Engineer: The site's standout residue is an aspartate that follows two arginines along a strand of the target, an Ig domain-containing protein from Streptomyces. The binder is an antibody Fv, with heavy (HC) and light (LC) chains each numbered sequentially.

Target: QQARFRGLKTNWHLSAVEPGKRWSLQELDADGKPVGAPQAVVAPTPELDAGPLPAAAKGALYEATVKTNTTATTRYAVTSGTLPAGLVLNADTGGIVGTPVRTGAAPFTVTAYQSSGQPTARRDYVIEVGGH

Starting Fv: VH: EVKLVESGEGLVKPGGSLKLSCAASGFTFSEYSMSWVRQTPEKRLDWVAYILDSGSKTYYADTVKGRFTISRDNARNTLYLQMSSLKSEDTAMYYCTRRGYYLPGGALDVWGTGTTVTVSS VL: DIVMTQSQKFMSTSVGDRVSVTCKASQNINNHLAWYQQKSGQSPKVVIYSASNRYSGVPDRFTGSGSGTDFTLTISNVQSEDLAEYFCHQNDLLPWTFGGGTKLEIK

Predicted starting complex, target first:
């Protein structure tokens, strides 16, 4: 796929194009002629951060965030398993906050959605809750 | 068709090693966390190991911790279980299992065909 | 560890009957309970997840109920193909644990 644009600098947001597709970006001058070589870019495929979440401690305030690599995400949800008791997911931000009340390691799944309501990414996590 | 097929069965002596493989097909393997579950000759089901979809974390039953290693190759759609320091109580049918997502209370929604490990003198 | 107890090891029934298989957890696991069916010579297959939800393709004569610590799998209008061993499984906390199984025999 190819996109052509006019201008010297661009704050182009690749999230506005079809994600995961390879693009050739060709800058044009005022007369519509190519300026320089086309630049190859790939719009990112929506993904949730794969890094492990920090461990928690029973009775201590916990904060972590799950986020996608795109600004198109409008909502996050736990769609399998459950968060440790005492923690909640902020559906708008992906923030996980609270004070866990039980030790243990419970697997769960987060799904990210875009404005159409379509799920775009999901990832499995575990938050390990230890004692003090 | 969603399928999991284990291989690597063997008869080994105590203290020996064996590597199990599980070939996945019919679904996007990298999107699912995976587990090994074994069934003893007495038909008891024991969870063995769990690995996140990304491969970033692994978890083990206490009875195998330090002796077994779960790993995955998402490019090859394959789950592995490296077993060492095997004991007679490790004798079982080993199942590769998939943790379903969109199942709020959770479940292992796909089980492989199983592969037999026998540990005896 | 969470202990899962299926107090009946064997149950005998007839085609057309209603049978209930019970499972008790040693602590509250909310609805994080699955039921698996294993026919002779086959690997287990999930029939119920989230304590009460039928997995895709499972006949509606299979019903799961309960929450917390006491769970039941009910098979109405038992068919000959329901001859199997049934296991409950808690997936609330690692280590995941299974009940000891209940073998259903058809007269």
């Amino acid at each position: 796929q190819q996109a052509r644009f006019r201008g010297l600098k661009t704050n182009w947001h690749l999230s506005a194009v079809e994600p995961g597709k390879r693009w050739s970006l060709q800058e044009l001058d005022a007369d519509g002629k190519p300026v320089g070589a086309p630049q190859a870019v790939v719009a990112p495929t929506p993904e949730l951060d794969a890094g492990p979440l920090p461990a928690a401690a029973k009775g201590a305030l916990y904060e972590a965030t799950v986020k996608t690599n795109t600004t198109a995400t409008t909502r996050y949800a736990v769609t399998s398993g459950t968060l440790p008791a005492g923690l909640v997911l902020n559906a708008d931000t992906g923030g996980i906050v609270g004070t866990p009340v039980r030790t243990g390691a419970a697997p769960f799944t987060v799904t990210a959605y875009q404005s159409s309501g379509q799920p775009t990414a999901r990832r499995d996590y575990v938050i390990e809750v230890g004692g003090h | 068709e969603v399928k999991l097929v284990e291989s690597g069965e063997g008869l080994v002596k105590p203290g020996g090693s064996l590597k199990l493989s599980c070939a996945a097909s019919g679904f996007t393997f990298s999107e699912y966390s995976m587990s090994w579950v074994r069934q003893t000759p007495e038909k008891r089901l024991d969870w063995v190991a769990y690995i996140l979809d990304s491969g970033s974390k692994t978890y083990y039953a206490d009875t195998v911790k330090g002796r077994f290693t779960i790993s995955r190759d998402n490019a090859r759609n394959t789950l592995y279980l490296q077993m060492s320091s095997l004991k007679s109580e490790d004798t079982a049918m080993y199942y590769c299992t998939r943790r379903g997502y969109y199942l709020p209370g959770g479940a292992l929604d796909v089980w492989g065909t199983g592969t037999t490990v026998t540990v005896s003198s | 560890d969470i202990v899962m107890t299926q107090s009946q090891k064997f149950m005998s029934t007839s085609v057309g009957d209603r049978v209930s298989v019970t499972c008790k957890a040693s602590q509250n696991i909310n609805n994080h309970l699955a039921w698996y069916q294993q026919k002779s010579g086959q690997s287990p297959k999930v029939v119920i997840y989230s304590a009460s939800n039928r997995y895709s393709g499972v006949p509606d004569r299979f019903t799961g109920s309960g929450s917390g610590t006491d769970f039941t799998l009910t098979i109405s209008n038992v068919q000959s193909e329901d001859l199997a061993e049934y296991f409950c499984h808690q997936n609330d906390l690692l280590p995941w644990t299974f009940g000891g199984g209940t073998k259903l025999e058809i007269k």

Analyst: Every structure and every effect on binding here is a computed prediction, with nothing measured.

Engineer: What does HC Y102->E do, in CDR-H3?

Analyst: Predicted binding is improved, and this variant becomes the current lead. The tyrosine lay against target T79, T111 and R122, hydrogen bonding to R122. The glutamate has no stable partner, and a few contacts fade elsewhere. Negative charge near R122 may help, but the contacts do not explain the gain.

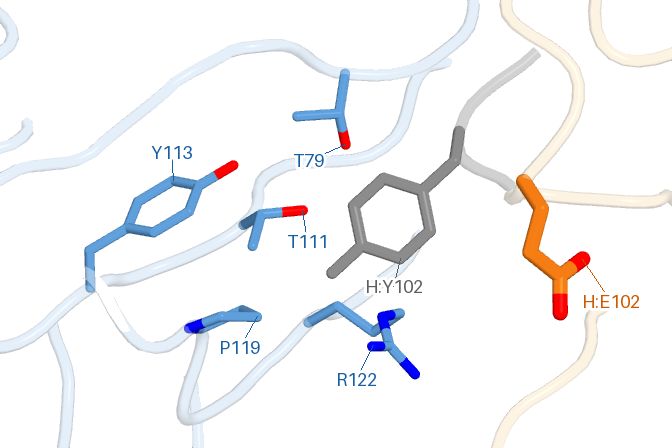
HC Y102->E near target T79, T111 and R122, with the old side chain gray, the new one orange and target residues blue. Only one of the repeated predictions is pictured each time, with dashes for its possible hydrogen bonds; the text counts only contacts that most of the models share.

Engineer: And next door, HC Y101->H?

Analyst: Predicted binding is essentially unchanged, so the tyrosine stays. Histidine rests on target T109 and R122 and hydrogen bonds to R122 just as tyrosine does, so either polar ring seems to serve.

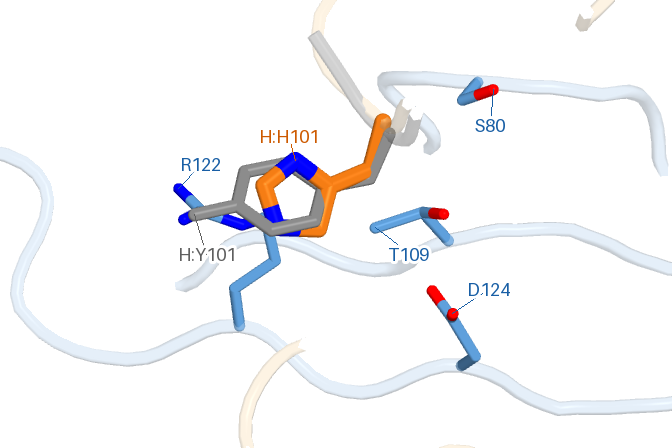
HC Y101->H with target T109, R122 and D124.

Engineer: How about HC P104->Y/LC D92->I?

Analyst: The modelled interface deteriorates sharply, and the pair is dropped. HC P104 shared a backbone hydrogen bond with target G81, while LC D92, in CDR-L3, only grazed T82, R102 and nearby residues in the current lead. The variant cannot be placed reliably, and neither edit can be blamed alone.

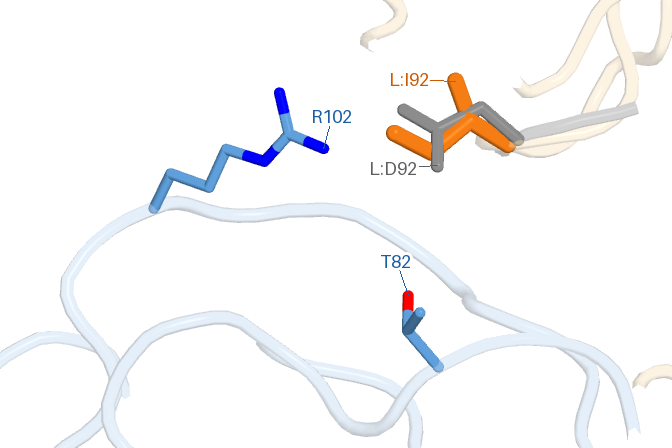
LC D92->I, overlaid on the earlier pose, near target T82 and R102.

Engineer: What comes of HC R99->W?

Analyst: It is a far poorer predicted binder. This CDR-H3 arginine hydrogen bonds to target S80 and T109 and forms a salt bridge with D124, the standout aspartate. Tryptophan has neither its charge nor its flexible reach, which probably explains why no dependable binding mode emerges.

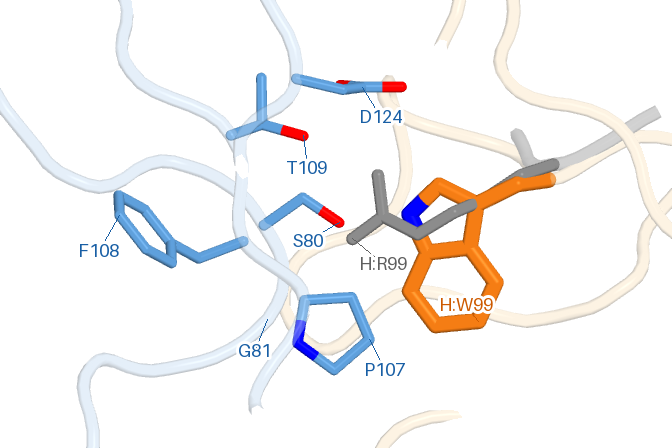
HC R99->W among target S80, T109 and D124.

Engineer: And HC D53->N, in CDR-H2?

Analyst: Predicted binding is greatly reduced. The aspartate formed a salt bridge with target R123 and a hydrogen bond to the D124 backbone. Asparagine merely rests against D124, and HC S54 loses touch with R123 too. Pairing with R123 apparently outweighs any repulsion between the two aspartates.

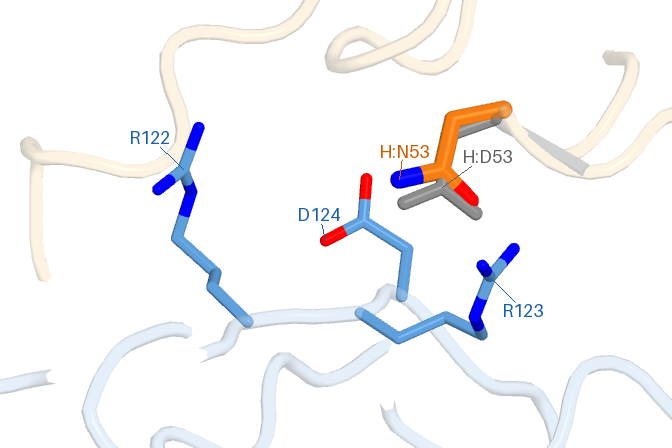
HC D53->N beside target R123 and D124.

Engineer: What about HC L52->F/Y59->V in the same region?

Analyst: That is computed to be strongly unfavorable. HC L52 sat against target D124 and Y125, and HC Y59 covered V126 and E128. The variant's placement is uncertain. Crowding at one position or lost coverage at the other could be responsible.

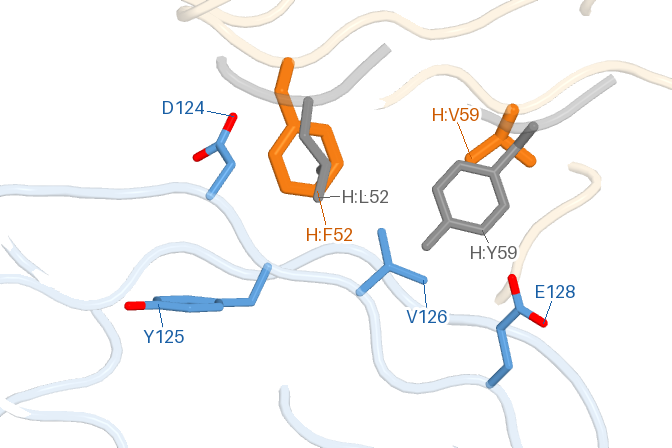
HC L52->F/Y59->V along target D124, Y125, V126 and E128.

Engineer: And HC L52->Q alone?

Analyst: Predicted binding is heavily reduced, with no trustworthy pose. Glutamine puts a polar amide where leucine met target D124 and Y125, which suggests that this spot prefers a snug hydrophobic side chain.

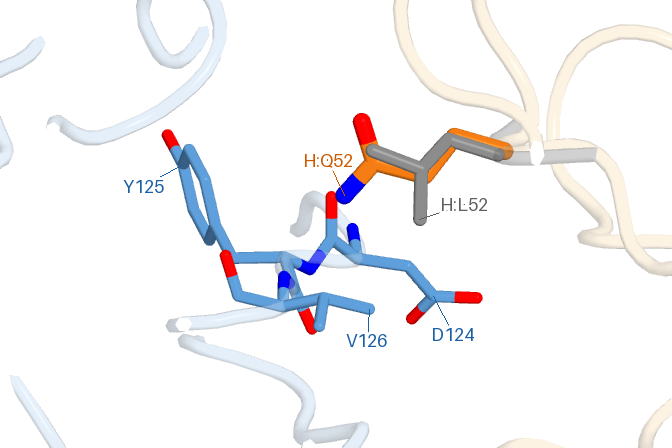
HC L52->Q, overlaid on the earlier pose, beside target D124 and Y125.

Engineer: Back in CDR-H3, how does HC G100->F fare?

Analyst: It is a much poorer predicted binder and finds no clear position on the target. The glycine only brushed target S80, so lost contacts explain little. The loop may need glycine's small size or backbone freedom.

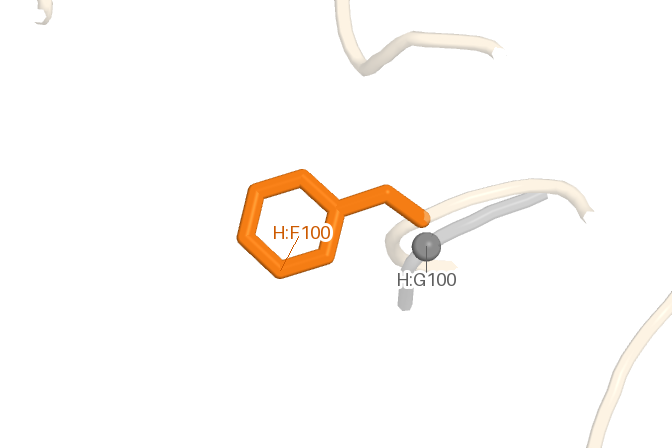
HC G100->F, overlaid on the earlier pose, with no target residue close enough to draw.

Engineer: What happens with HC E31->W/LC L93->N?

Analyst: The modelled interface deteriorates badly, leaving no reliable pose. HC E31, in CDR-H1, made a salt bridge with target R122, and LC L93 lay over G104 and A106. The edits remove a charge pair and a nonpolar contact together, so their shares are unknown.

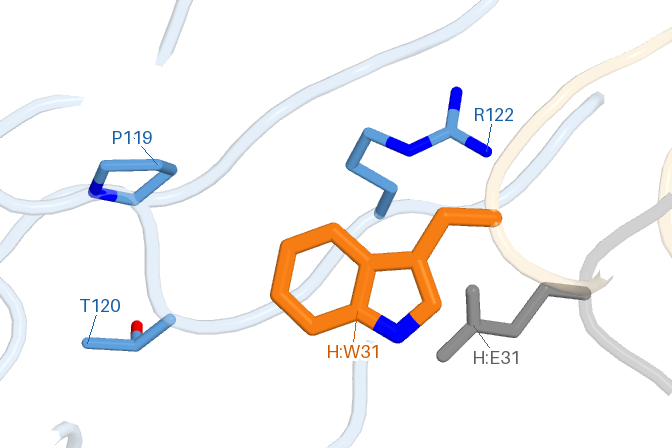
HC E31->W near target P119, T120 and R122.

Engineer: And HC S33->N/LC L93->N?

Analyst: This pair is computed to be highly unfavorable, and its placement is also uncertain. HC S33 hydrogen bonded to target D124 through both side chain and backbone, where asparagine may be too large. LC L93->N is common to both pairs and so is suspect, but neither isolates it.

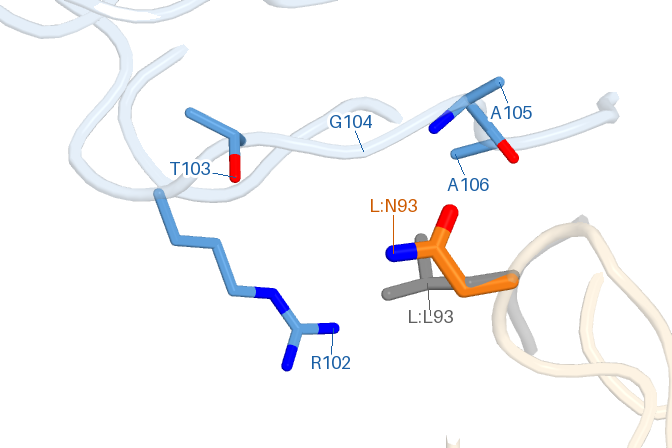
LC L93->N, overlaid on the earlier pose, near target R102, G104 and A106.

Engineer: What does LC H32->N/D92->L give?

Analyst: A better predicted binder, which becomes the current lead. In CDR-L1, LC N32 hydrogen bonds to target T82, where histidine only leaned on it. LC L92 now also sits against T82, which the aspartate hardly reached. Threonine offers both a hydroxyl and a methyl, so a polar and a nonpolar partner plausibly suit it, though the credit is joint.

Elsewhere, the backbones of HC G106 and LC N28 gain hydrogen bonds to target S80 and R102, respectively. HC Y101 shifts its hydrogen bond from R122 to D124, and HC P104 loses its bond to G81.

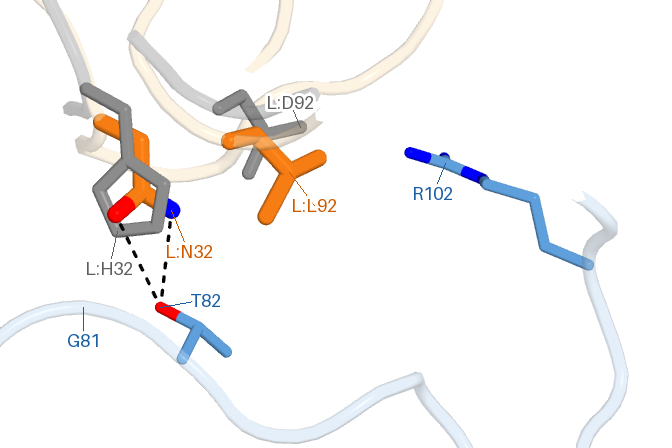
LC H32->N/D92->L around target G81, T82 and R102.

Engineer: What about HC Y101->A?

Analyst: The modelled interface improves, and this is now the current lead. Tyrosine touched target T109, R122 and D124, whereas alanine touches only R122. However, HC E102 gains a salt bridge with R122, the HC E31 backbone hydrogen bonds to that arginine, and HC P104 regains its bond to G81. Removing the ring, which histidine did not do, seems to let the neighbors settle around R122.

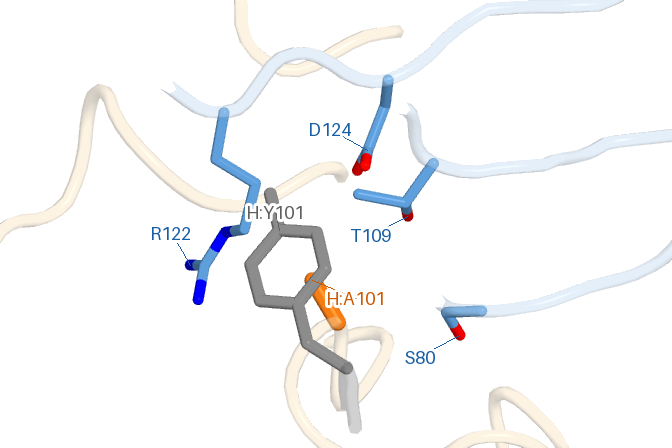
HC Y101->A with target T109, R122 and D124.

Engineer: And HC P104->L?

Analyst: Predicted binding is much reduced, with no convincing pose. Proline's contact with target G81 ran through the backbone, which leucine could also supply. The ring's restraint on loop shape may therefore be what matters.

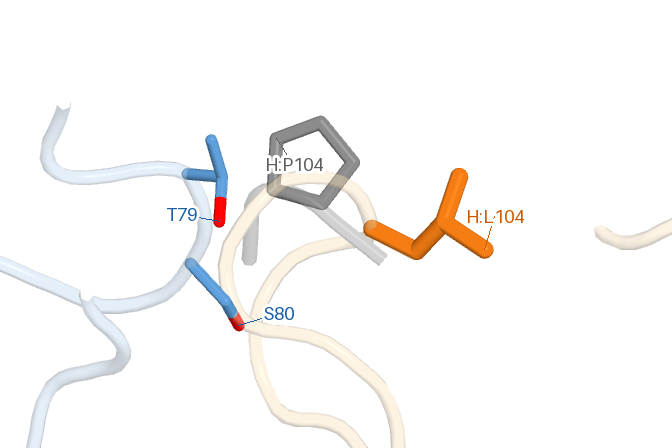
HC P104->L, overlaid on the earlier pose, near target T79 and S80.

Engineer: How does HC E102->D compare?

Analyst: Predicted binding is about level, and glutamate is kept. The shorter aspartate scarcely reaches target R122, so the salt bridge itself looks dispensable. Nearby negative charge, or simply the absence of tyrosine, may be enough.

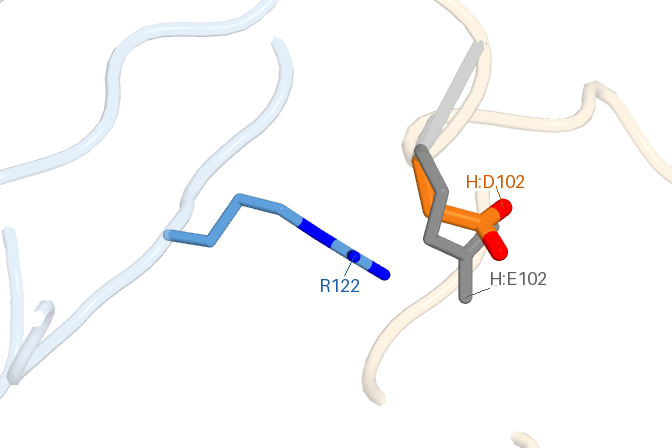
HC E102->D beside target R122.

Engineer: And HC P104->Y/LC L94->K?

Analyst: This is a far poorer predicted binder, with no settled placement. LC L94 shared a backbone hydrogen bond with target A105 and rested on A105 and P107, a nonpolar patch ill suited to lysine. Yet HC P104, the partner of G81, is replaced too, and that alone proved costly with leucine, so the lysine's effect is unresolved.

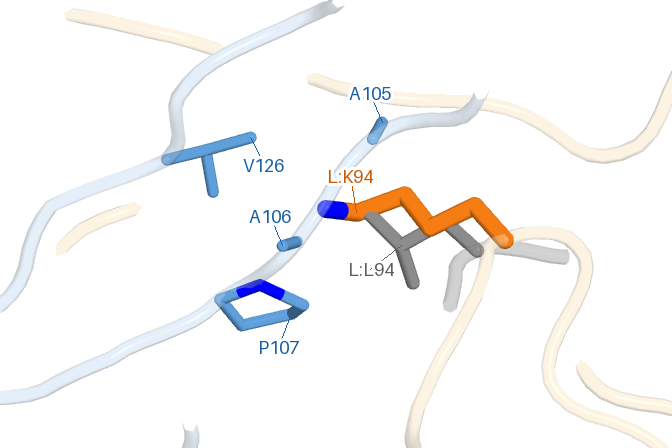
LC L94->K, overlaid on the earlier pose, near target A105, A106 and P107.

Engineer: Which design comes out best overall?

Analyst: The one carrying HC Y101->A/Y102->E and LC H32->N/D92->L. It is a far better predicted binder than the start, with a confidently modelled interface.

Final Fv: VH: EVKLVESGEGLVKPGGSLKLSCAASGFTFSEYSMSWVRQTPEKRLDWVAYILDSGSKTYYADTVKGRFTISRDNARNTLYLQMSSLKSEDTAMYYCTRRGAELPGGALDVWGTGTTVTVSS VL: DIVMTQSQKFMSTSVGDRVSVTCKASQNINNNLAWYQQKSGQSPKVVIYSASNRYSGVPDRFTGSGSGTDFTLTISNVQSEDLAEYFCHQNLLLPWTFGGGTKLEIK

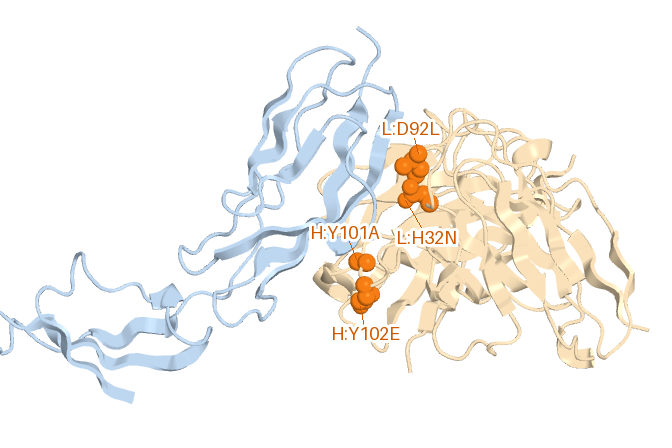
The whole final complex, with the target pale blue, the binder pale orange and side chains that differ from the start as orange spheres.

Engineer: So what does this target want from a binder?

Analyst: The predictions favor complementary charges along its charged strand: HC R99 for target D124, and HC D53 for R123. Around R122, they favor a small residue at HC 101 and tolerate either acid at HC 102. They also favor leucine at HC 52 against target Y125, and the LC N32 and L92 pair at T82.

HC E31, S33 and Y59 and LC L93 and L94 are worth retaining for their modelled contacts, though each was changed only in a pair. The predictions argue against neutralizing HC D53, making HC 52 polar, or putting bulky replacements at HC R99, G100 or P104.